# A minibinder against the strands and helix of UPF0102 protein H0U01_03800

The surface that this minibinder covers on UPF0102 protein H0U01_03800, from Actinomycetota, is built from β-strands, part of a helix and the adjoining loops. It mixes aliphatic and aromatic side chains with charged groups and exposed backbone. All structures and outcomes described here are computed predictions, and none is an experimental measurement.

Target sequence: MAGQGQVGRNNNHHLAAVARGRWGEDLVARAYVRAGYRIVARNWRCELGEIDLVAARDDTIVICEVKARRSDRYGPAAAAVTPAKQARLRRLAARWLADTAVSGVTVRFDVAAVTGVQLDIISAAF

Starting binder, 69 residues: MKKLEFKPGTGPLTYEGKIYKPVRIKKYWLFINEDKIFSIPESLLEKYRKEKTIYLDPEKEPDIKVIKE

A model of the two together, with the target as the first chain:
């Protein structure tokens, strides 16, 4: 719950939506840390788009897309990432590796579906 | 002031008054802050393994990559 409350006034709905987004990403990051990963990047951007979370453990780099799950969706389809987004995330991962010059690693793409305080991480989702 | 300062191994890196936490990935060390990531190959750091403190200029070390967050 930290990190809210002091932002100006104005649209409480907008601020709550922003806070929920950051809350979801924080929840995911903490889950990776509990699983022994180190968080390497958050909200990393380049001209191709944005990676929500990059985590690392041993020789594995995880690119994690964090999604807010709608209550009217369920099952694997609710966590699905469109083929276009998958392709973009693969290009974003390649760019991150190129920019860091990191090589010889295994890249894994995860999807984290967040519904309130519930978290489902689908490893190797695509 | 414009040089990376860190102790070999797992020590944190300081640069322009900020502290960067180390993360090892394979043969690379990433030094991470909300501002930047410095990627330094282990082979570069191995050249200084006997130094107590390493001072590197990222503008003069082509093997050091700087990634903005």
């Amino acid at each position: 719950m930290a990190g809210q409350g002091q932002v100006g006034r104005n649209n409480n709905h907008h601020l709550a939506a922003v806070a929920r987004g950051r809350w979801g990403e924080d929840l995911v990051a903490r889950a990776y840390v509990r699983a022994g990963y180190r968080i390497v990047a958050r909200n990393w951007r380049c001209e191709l788009g944005e990676i929500d979370l990059v985590a690392a453990r041993d020789d594995t780099i995880v690119i994690c897309e964090v999604k807010a799950r709608r209550s009217d969706r369920y099952g694997p389809a609710a966590a699905a990432v469109t083929p276009a987004k998958q392709a973009r995330l693969r290009r974003l991962a390649a760019r991150w590796l190129a920019d860091t010059a990191v090589s010889g690693v295994t890249v894994r793409f995860d999807v984290a579906a967040v519904t309130g305080v519930q978290l489902d991480i689908i490893s190797a989702a695509f | 002031m414009k040089k990376l300062e860190f102790k070999p191994g797992t020590g944190p890196l300081t640069y322009e008054g900020k502290i960067y936490k180390p993360v090892r990935i394979k043969k690379y060390w990433l030094f991470i802050n909300e501002d930047k990531i410095f990627s330094i190959p282990e082979s570069l750091l191995e050249k200084y393994r006997k130094e107590k403190t390493i001072y590197l200029d990222p503008e003069k070390e082509p093997d050091i990559k700087v990634i903005k967050e």

The target's strands contribute Arg38 to Arg42, Trp44, Ala56, Thr60 and Ile61. Its helix supplies Trp96, Asp99 and Thr100, and its loops add Asp58, Asp59 and the stretch from Ala101 to Val105. Each step below ranks a variant against the template, meaning the best design up to that point.

## 1. p.Thr10Asp and p.Ile32Thr

Binder Thr10 lies in a loop with no lasting target contact, while Ile32, on the binder's fourth strand, rests against target Val40. Together, the changes are expected to enhance affinity greatly.

The new Asp10 forms a salt bridge with target Arg38. Binder Thr32 stays against target Val40 and adds a hydrogen bond to its backbone. Nearby, binder Val23 also reaches Val40, and binder Ile25 trades target Ala56 for Asp59 and Thr60. Either new polar interaction could account for the gain, and this step cannot separate them. Both changes enter the template.

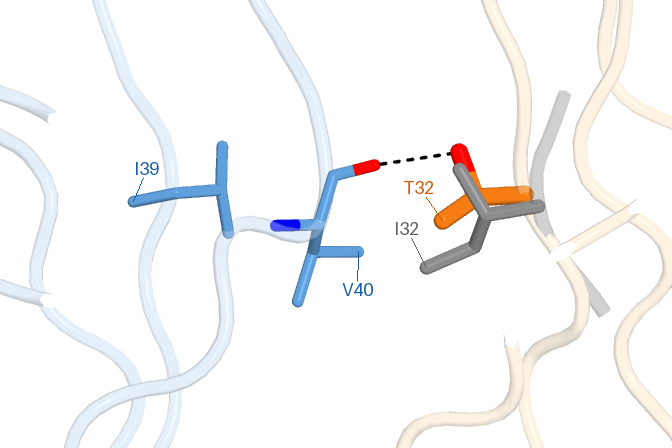
The p.Ile32Thr change beside target Ile39 and Val40, with the old side chain in gray, the new one in orange and target residues in blue. Dashes in these pictures mark polar contacts in a single prediction; a bond that most other predictions lack is treated as absent in the text.

## 2. p.Lys26Arg

From a binder loop, Lys26 lies against target Asp59, Gly104 and Val105. With arginine here, the design is predicted to bind worse.

Arginine keeps those neighbors, forms a salt bridge with Asp59 and hydrogen-bonds to the backbone of Gly104. These contacts look favorable and do not explain the loss, a reminder that added bonds need not improve a design. Lys26 stays.

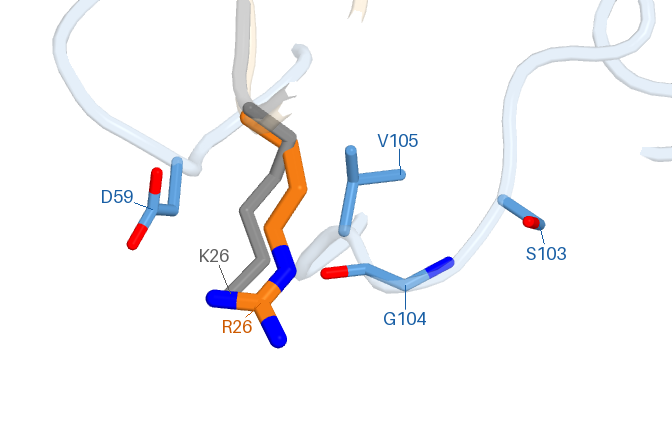
The p.Lys26Arg change with target Asp59, Ser103, Gly104 and Val105.

## 3. p.Thr32Gln

Binder Thr32 touches target Val40 and hydrogen-bonds to its backbone. Predicted binding is much weaker with glutamine.

The variant cannot be placed reliably on the target. A plausible reason is shape: threonine and the earlier isoleucine both branch close to the main chain, whereas glutamine carries its polar group farther out and may overshoot the target backbone. The template keeps Thr32.

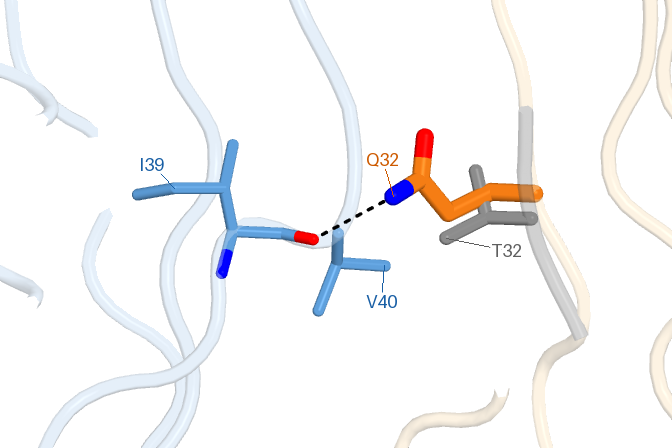
The p.Thr32Gln change next to target Ile39 and Val40.

## 4. p.Pro22Asp and p.Lys26His

Pro22, on the binder's third strand, makes a backbone hydrogen bond to target Arg38, and binder Lys26 meets target Asp59, Gly104 and Val105. This variant is expected to be a much weaker binder.

Asp22 preserves the backbone bond, but His26 loses touch with Gly104. Binder Ile25 and Leu30 gain contact with target Ala56 and Val40, respectively. Histidine may be too short to span the target loops as lysine does, although the loss of proline's rigidity could also matter. Neither change is kept.

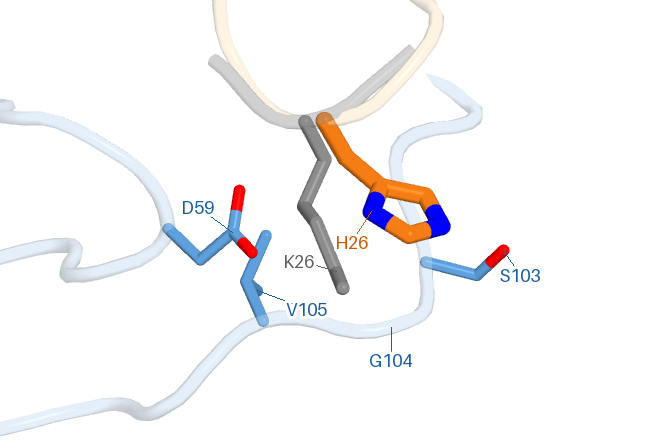
The p.Lys26His change with target Asp59 and Ser103 to Val105.

## 5. p.Arg24Lys

Arg24, also on the binder's third strand, only grazes target Asp58. Lysine in its place is expected to enhance affinity.

Lys24 is just as marginal a partner for Asp58, though binder Tyr28 now settles against target Ser103. The local contacts offer no explanation, so the effect may be indirect. Lys24 is carried forward.

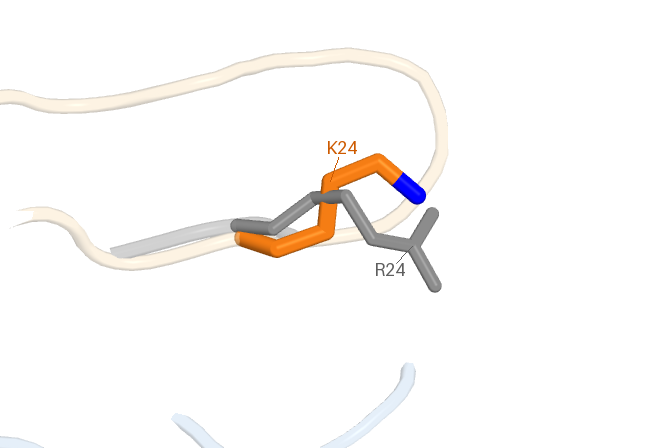
The p.Arg24Lys change, with no target residue near enough to be drawn.

## 6. p.Ile25Phe and p.Lys68Met

On the binder's third strand, Ile25 nestles among target Asp59, Thr60, Ile61 and Val105. On its seventh, Lys68 makes a backbone hydrogen bond to target Trp44. The pair of changes is predicted to make binding far worse.

No dependable arrangement of the complex emerges. A phenyl ring may be too bulky for the space isoleucine fills, but a cost from methionine cannot be excluded. The template is unchanged.

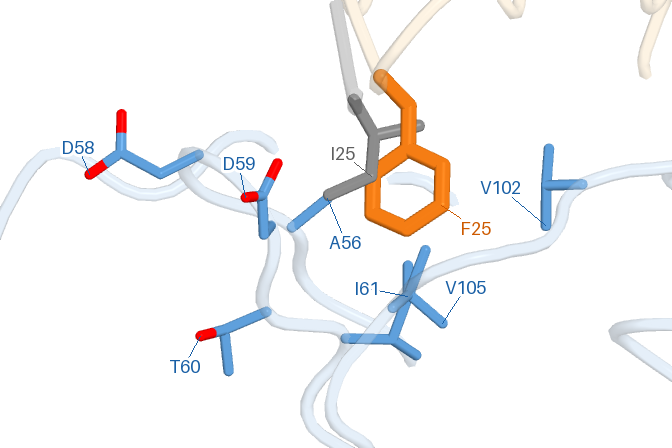
The p.Ile25Phe change among target residues including Asp59, Thr60, Ile61 and Val105.

## 7. p.Lys65Leu

Lys65, on the binder's seventh strand, lies against target Thr100 and Ala101, where the helix gives way to a loop. Leucine is expected to reduce affinity sharply.

The binder's position becomes uncertain. Lysine offers a slender, flexible chain with a charged tip that can remain in water, and branched, nonpolar leucine may fit this helix end less well. Lys65 is retained.

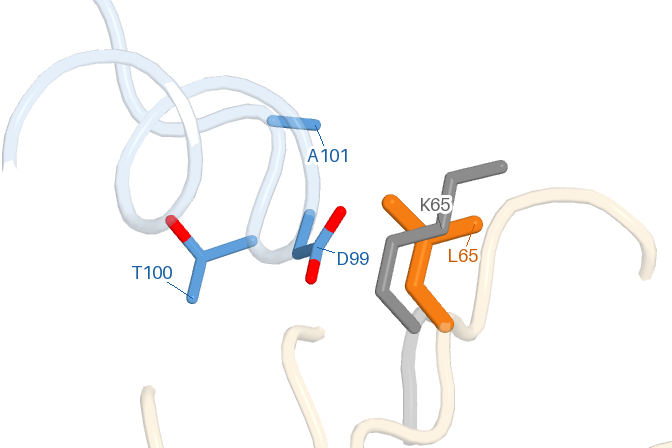
The p.Lys65Leu change beside target Asp99, Thr100 and Ala101.

## 8. p.Lys50Glu and p.Glu69Gln

Binder Lys50 sits in a loop without a stable target partner, and the binder's last residue, Glu69, touches target Ala41. The resulting design is predicted to bind better.

Glu50 likewise finds no partner, and Gln69 still touches Ala41, so the contacts leave the gain unexplained. Both changes alter charge, which suggests an electrostatic or solvation effect. Both join the template.

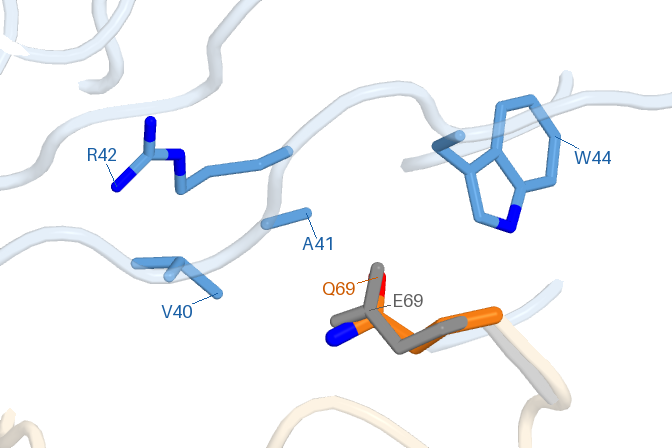
The p.Glu69Gln change with target Val40, Ala41, Arg42 and Trp44.

## 9. p.Ile25Asn and p.Ser39His

Binder Ile25 contacts target Asp59, Thr60, Ile61 and Val105. Ser39, on the binder's fifth strand, sits against target Thr100 and hydrogen-bonds to its backbone. With both replaced, predicted binding is far weaker.

The modelled complex is too uncertain to assign contacts. Asparagine may put an unsatisfied amide among nonpolar groups, and histidine may crowd a place suited to a small hydroxyl. Either could be responsible, and both are set aside.

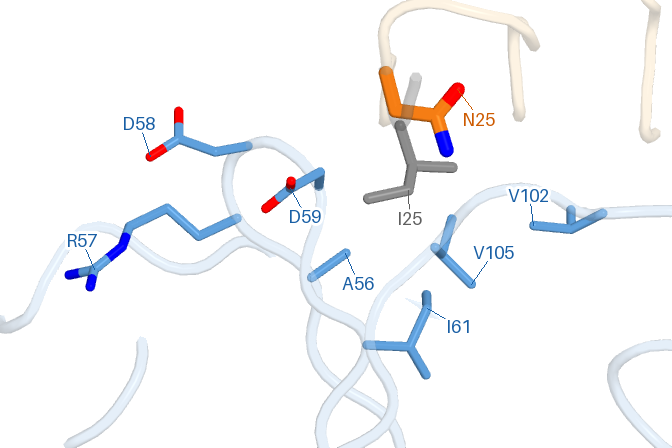
The p.Ile25Asn change, overlaid on the template's pose, with target residues including Ala56, Asp59, Ile61 and Val105.

## 10. p.Ile67Ser

Ile67, on the binder's seventh strand, bridges target Trp44 and the target helix at Asp99 and Thr100. The serine variant is expected to be a weaker binder.

Ser67 hydrogen-bonds to Trp44 and still touches Asp99, but it no longer reaches Thr100. Binder Gln69 also comes against Trp44. The new bond probably fails to repay the nonpolar surface that isoleucine buries, and Ile67 remains.

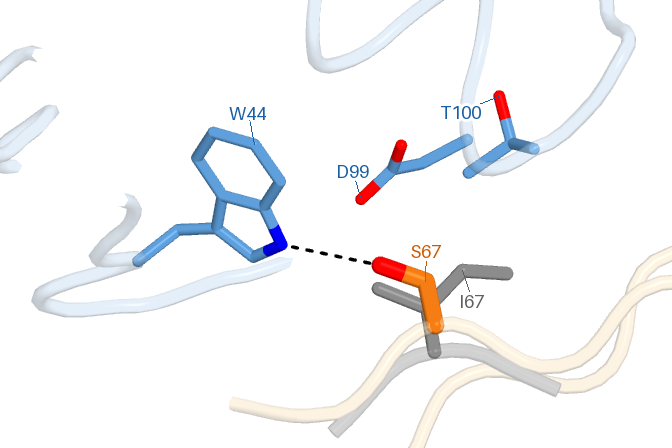
The p.Ile67Ser change with target Trp44, Asp99 and Thr100.

## 11. p.Lys24Ser

Binder Lys24 makes only glancing contact with target Asp58. Serine is expected to reduce affinity substantially.

Ser24 is equally peripheral, so direct contacts do not account for the result. Arginine and lysine may both benefit from longer-range attraction to target Asp58 and Asp59, although charge alone would not explain the preference for lysine. The template keeps Lys24.

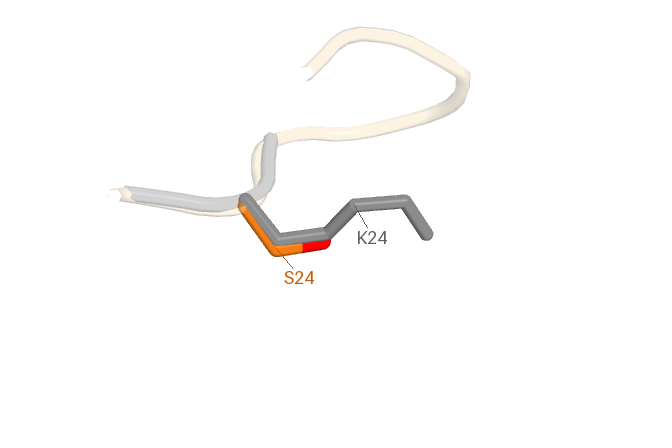
The p.Lys24Ser change, with no target residue within drawing distance.

## 12. p.Lys26Met and p.Ile37Phe

Binder Lys26 rests on target Asp59, Gly104 and Val105, while Ile37, on the binder's fifth strand, meets target Trp96. This combination is predicted to bind much worse.

Met26 gains a backbone-to-backbone hydrogen bond with target Asp58 but loses Gly104. Phe37 spreads across target Val40, Trp96 and Thr100. Binder Ile25 picks up target Ala56, and binder Leu30 loses target Val102. The missing positive charge or a shift forced by the larger ring may be at fault. Neither change is adopted.

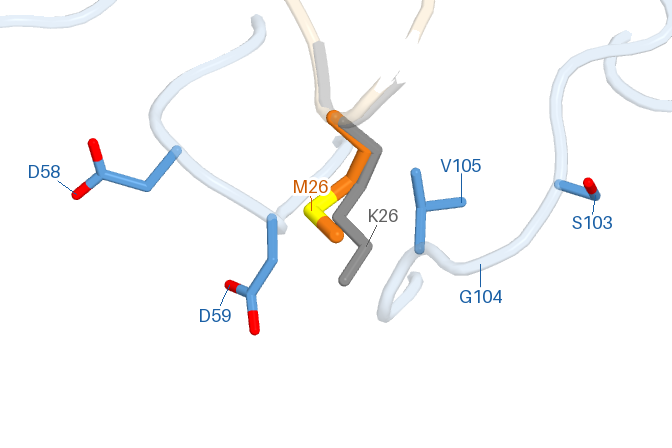
The p.Lys26Met change with target Asp58, Asp59 and Ser103 to Val105.

## 13. p.Gln69Leu

At the binder's C-terminus, Gln69 lies against target Ala41. Predicted binding becomes much weaker with leucine.

Leu69 contacts target Trp44 instead. Binder Lys68 loses its backbone hydrogen bond to that tryptophan, and binder Ile37 parts from target Trp96. The nonpolar side chain may be drawn toward the aromatic ring, pulling the neighboring strand out of position. Gln69 stays.

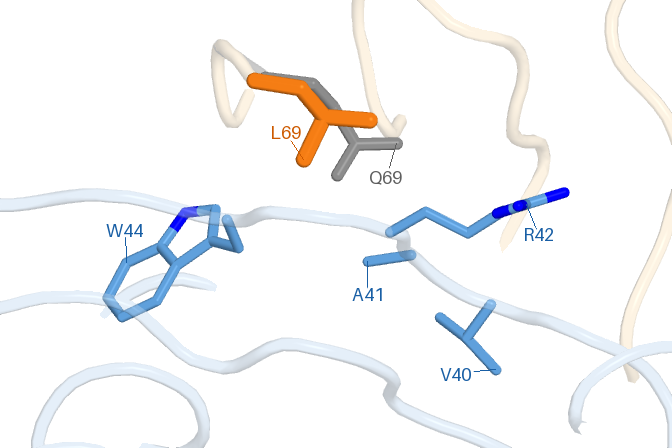
The p.Gln69Leu change near target Val40, Ala41, Arg42 and Trp44.

## 14. p.Lys26Leu and p.Lys65Gln

Binder Lys26 touches target Asp59, Gly104 and Val105, and binder Lys65 touches target Thr100 and Ala101. Replacing both is expected to give a far weaker binder.

No trustworthy binding geometry is obtained. Each change removes a positive charge near a target aspartate, Asp59 or Asp99, which may contribute, but their separate effects are unknown. Both lysines are kept.

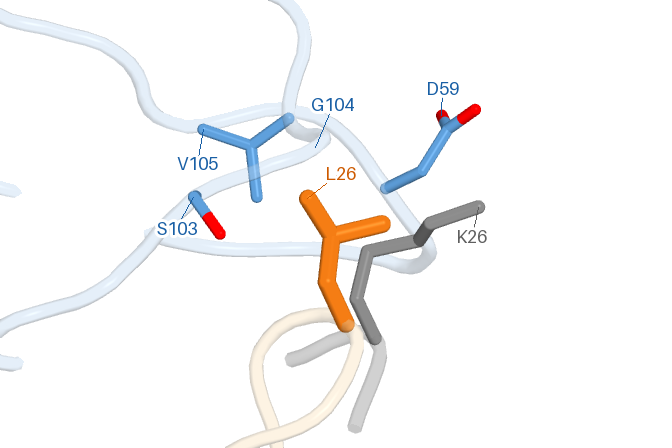
The p.Lys26Leu change, overlaid on the template's pose, with target Asp59 and Ser103 to Val105.

## 15. p.Pro22Trp

The backbone of binder Pro22 hydrogen-bonds to target Arg38. Tryptophan here is expected to reduce affinity greatly.

The variant has no well-defined placement on the target. Since the smaller aspartate preserves the backbone bond in step 4, the indole's bulk may be the obstacle, perhaps together with the loss of proline's constraint on the strand. Pro22 remains.

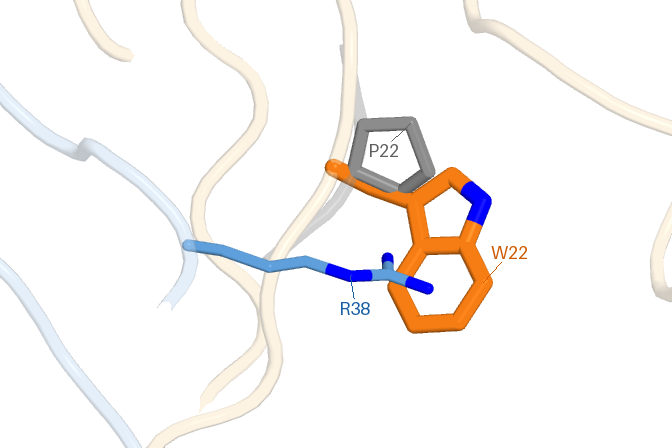
The p.Pro22Trp change, overlaid on the template's pose, beside target Arg38.

## 16. p.Gln69Glu

This change returns binder Gln69, which contacts target Ala41, to the starting glutamate while leaving binder Glu50 in place. The variant is predicted to bind worse.

Glu69 only brushes target Val40, Ala41, Arg42, Trp44 and Arg45, with no salt bridge to either arginine. A neutral amide may settle on this surface more readily than a strongly hydrated carboxylate. The comparison supports a role for glutamine itself in step 8, and Gln69 is retained.

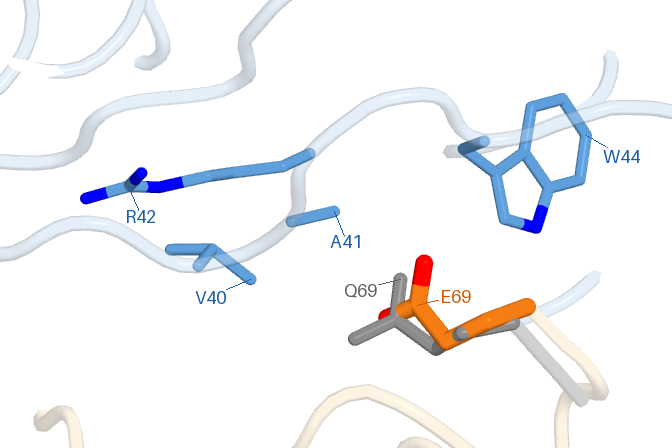
The p.Gln69Glu change with target Val40, Ala41, Arg42 and Trp44.

## The final design and what the target favors

The highest-ranked design carries p.Thr10Asp, p.Arg24Lys, p.Ile32Thr, p.Lys50Glu and p.Glu69Gln. It is expected to be a much stronger binder than the starting design, and its interface is modelled with confidence.

Final binder: MKKLEFKPGDGPLTYEGKIYKPVKIKKYWLFTNEDKIFSIPESLLEKYREEKTIYLDPEKEPDIKVIKQ

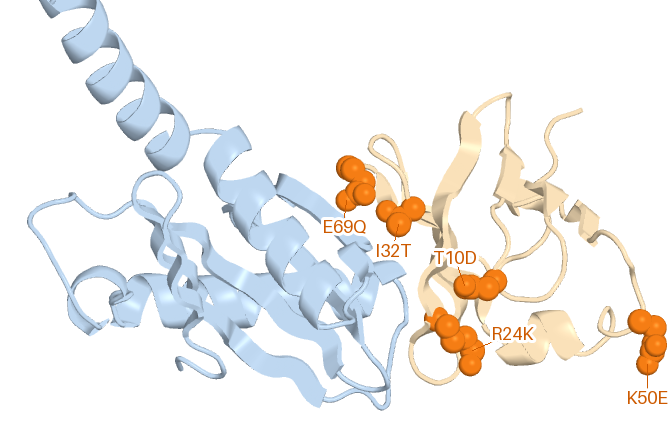
The whole final complex, with the target in pale blue, the binder in pale orange and side chains that differ from the start as orange spheres.

The predictions favor medium-sized aliphatic side chains on the target's nonpolar patches: binder Ile25 against target Ile61 and Val105, binder Leu30 and Ile37 against target Trp96, and binder Ile67 between target Trp44 and the helix. Of these, only Ile67 is tested alone.

The favored polar contacts often involve backbone. Hydroxyl-bearing Thr32, Ser39 and Tyr28 of the binder bond to the main chain of target Val40, Thr100 and Ala101, respectively. The binder's own backbone at Pro22 and Lys68 engages target Arg38 and Trp44, and binder Asp10 pairs with that same arginine. Lysine is preferred at binder positions 24, 26 and 65, and neutral glutamine at 69.

The predictions argue against replacing those lysines, putting a bulky ring at position 22, lengthening residue 32, shrinking residue 67 to serine, or ending the chain with leucine or glutamate. Phenylalanine at 25 or 37 is also suspect, though seen only in paired changes. On this surface, an extra hydrogen bond is no guarantee of better predicted binding, and the side chain that carries it must also suit its site in size and shape.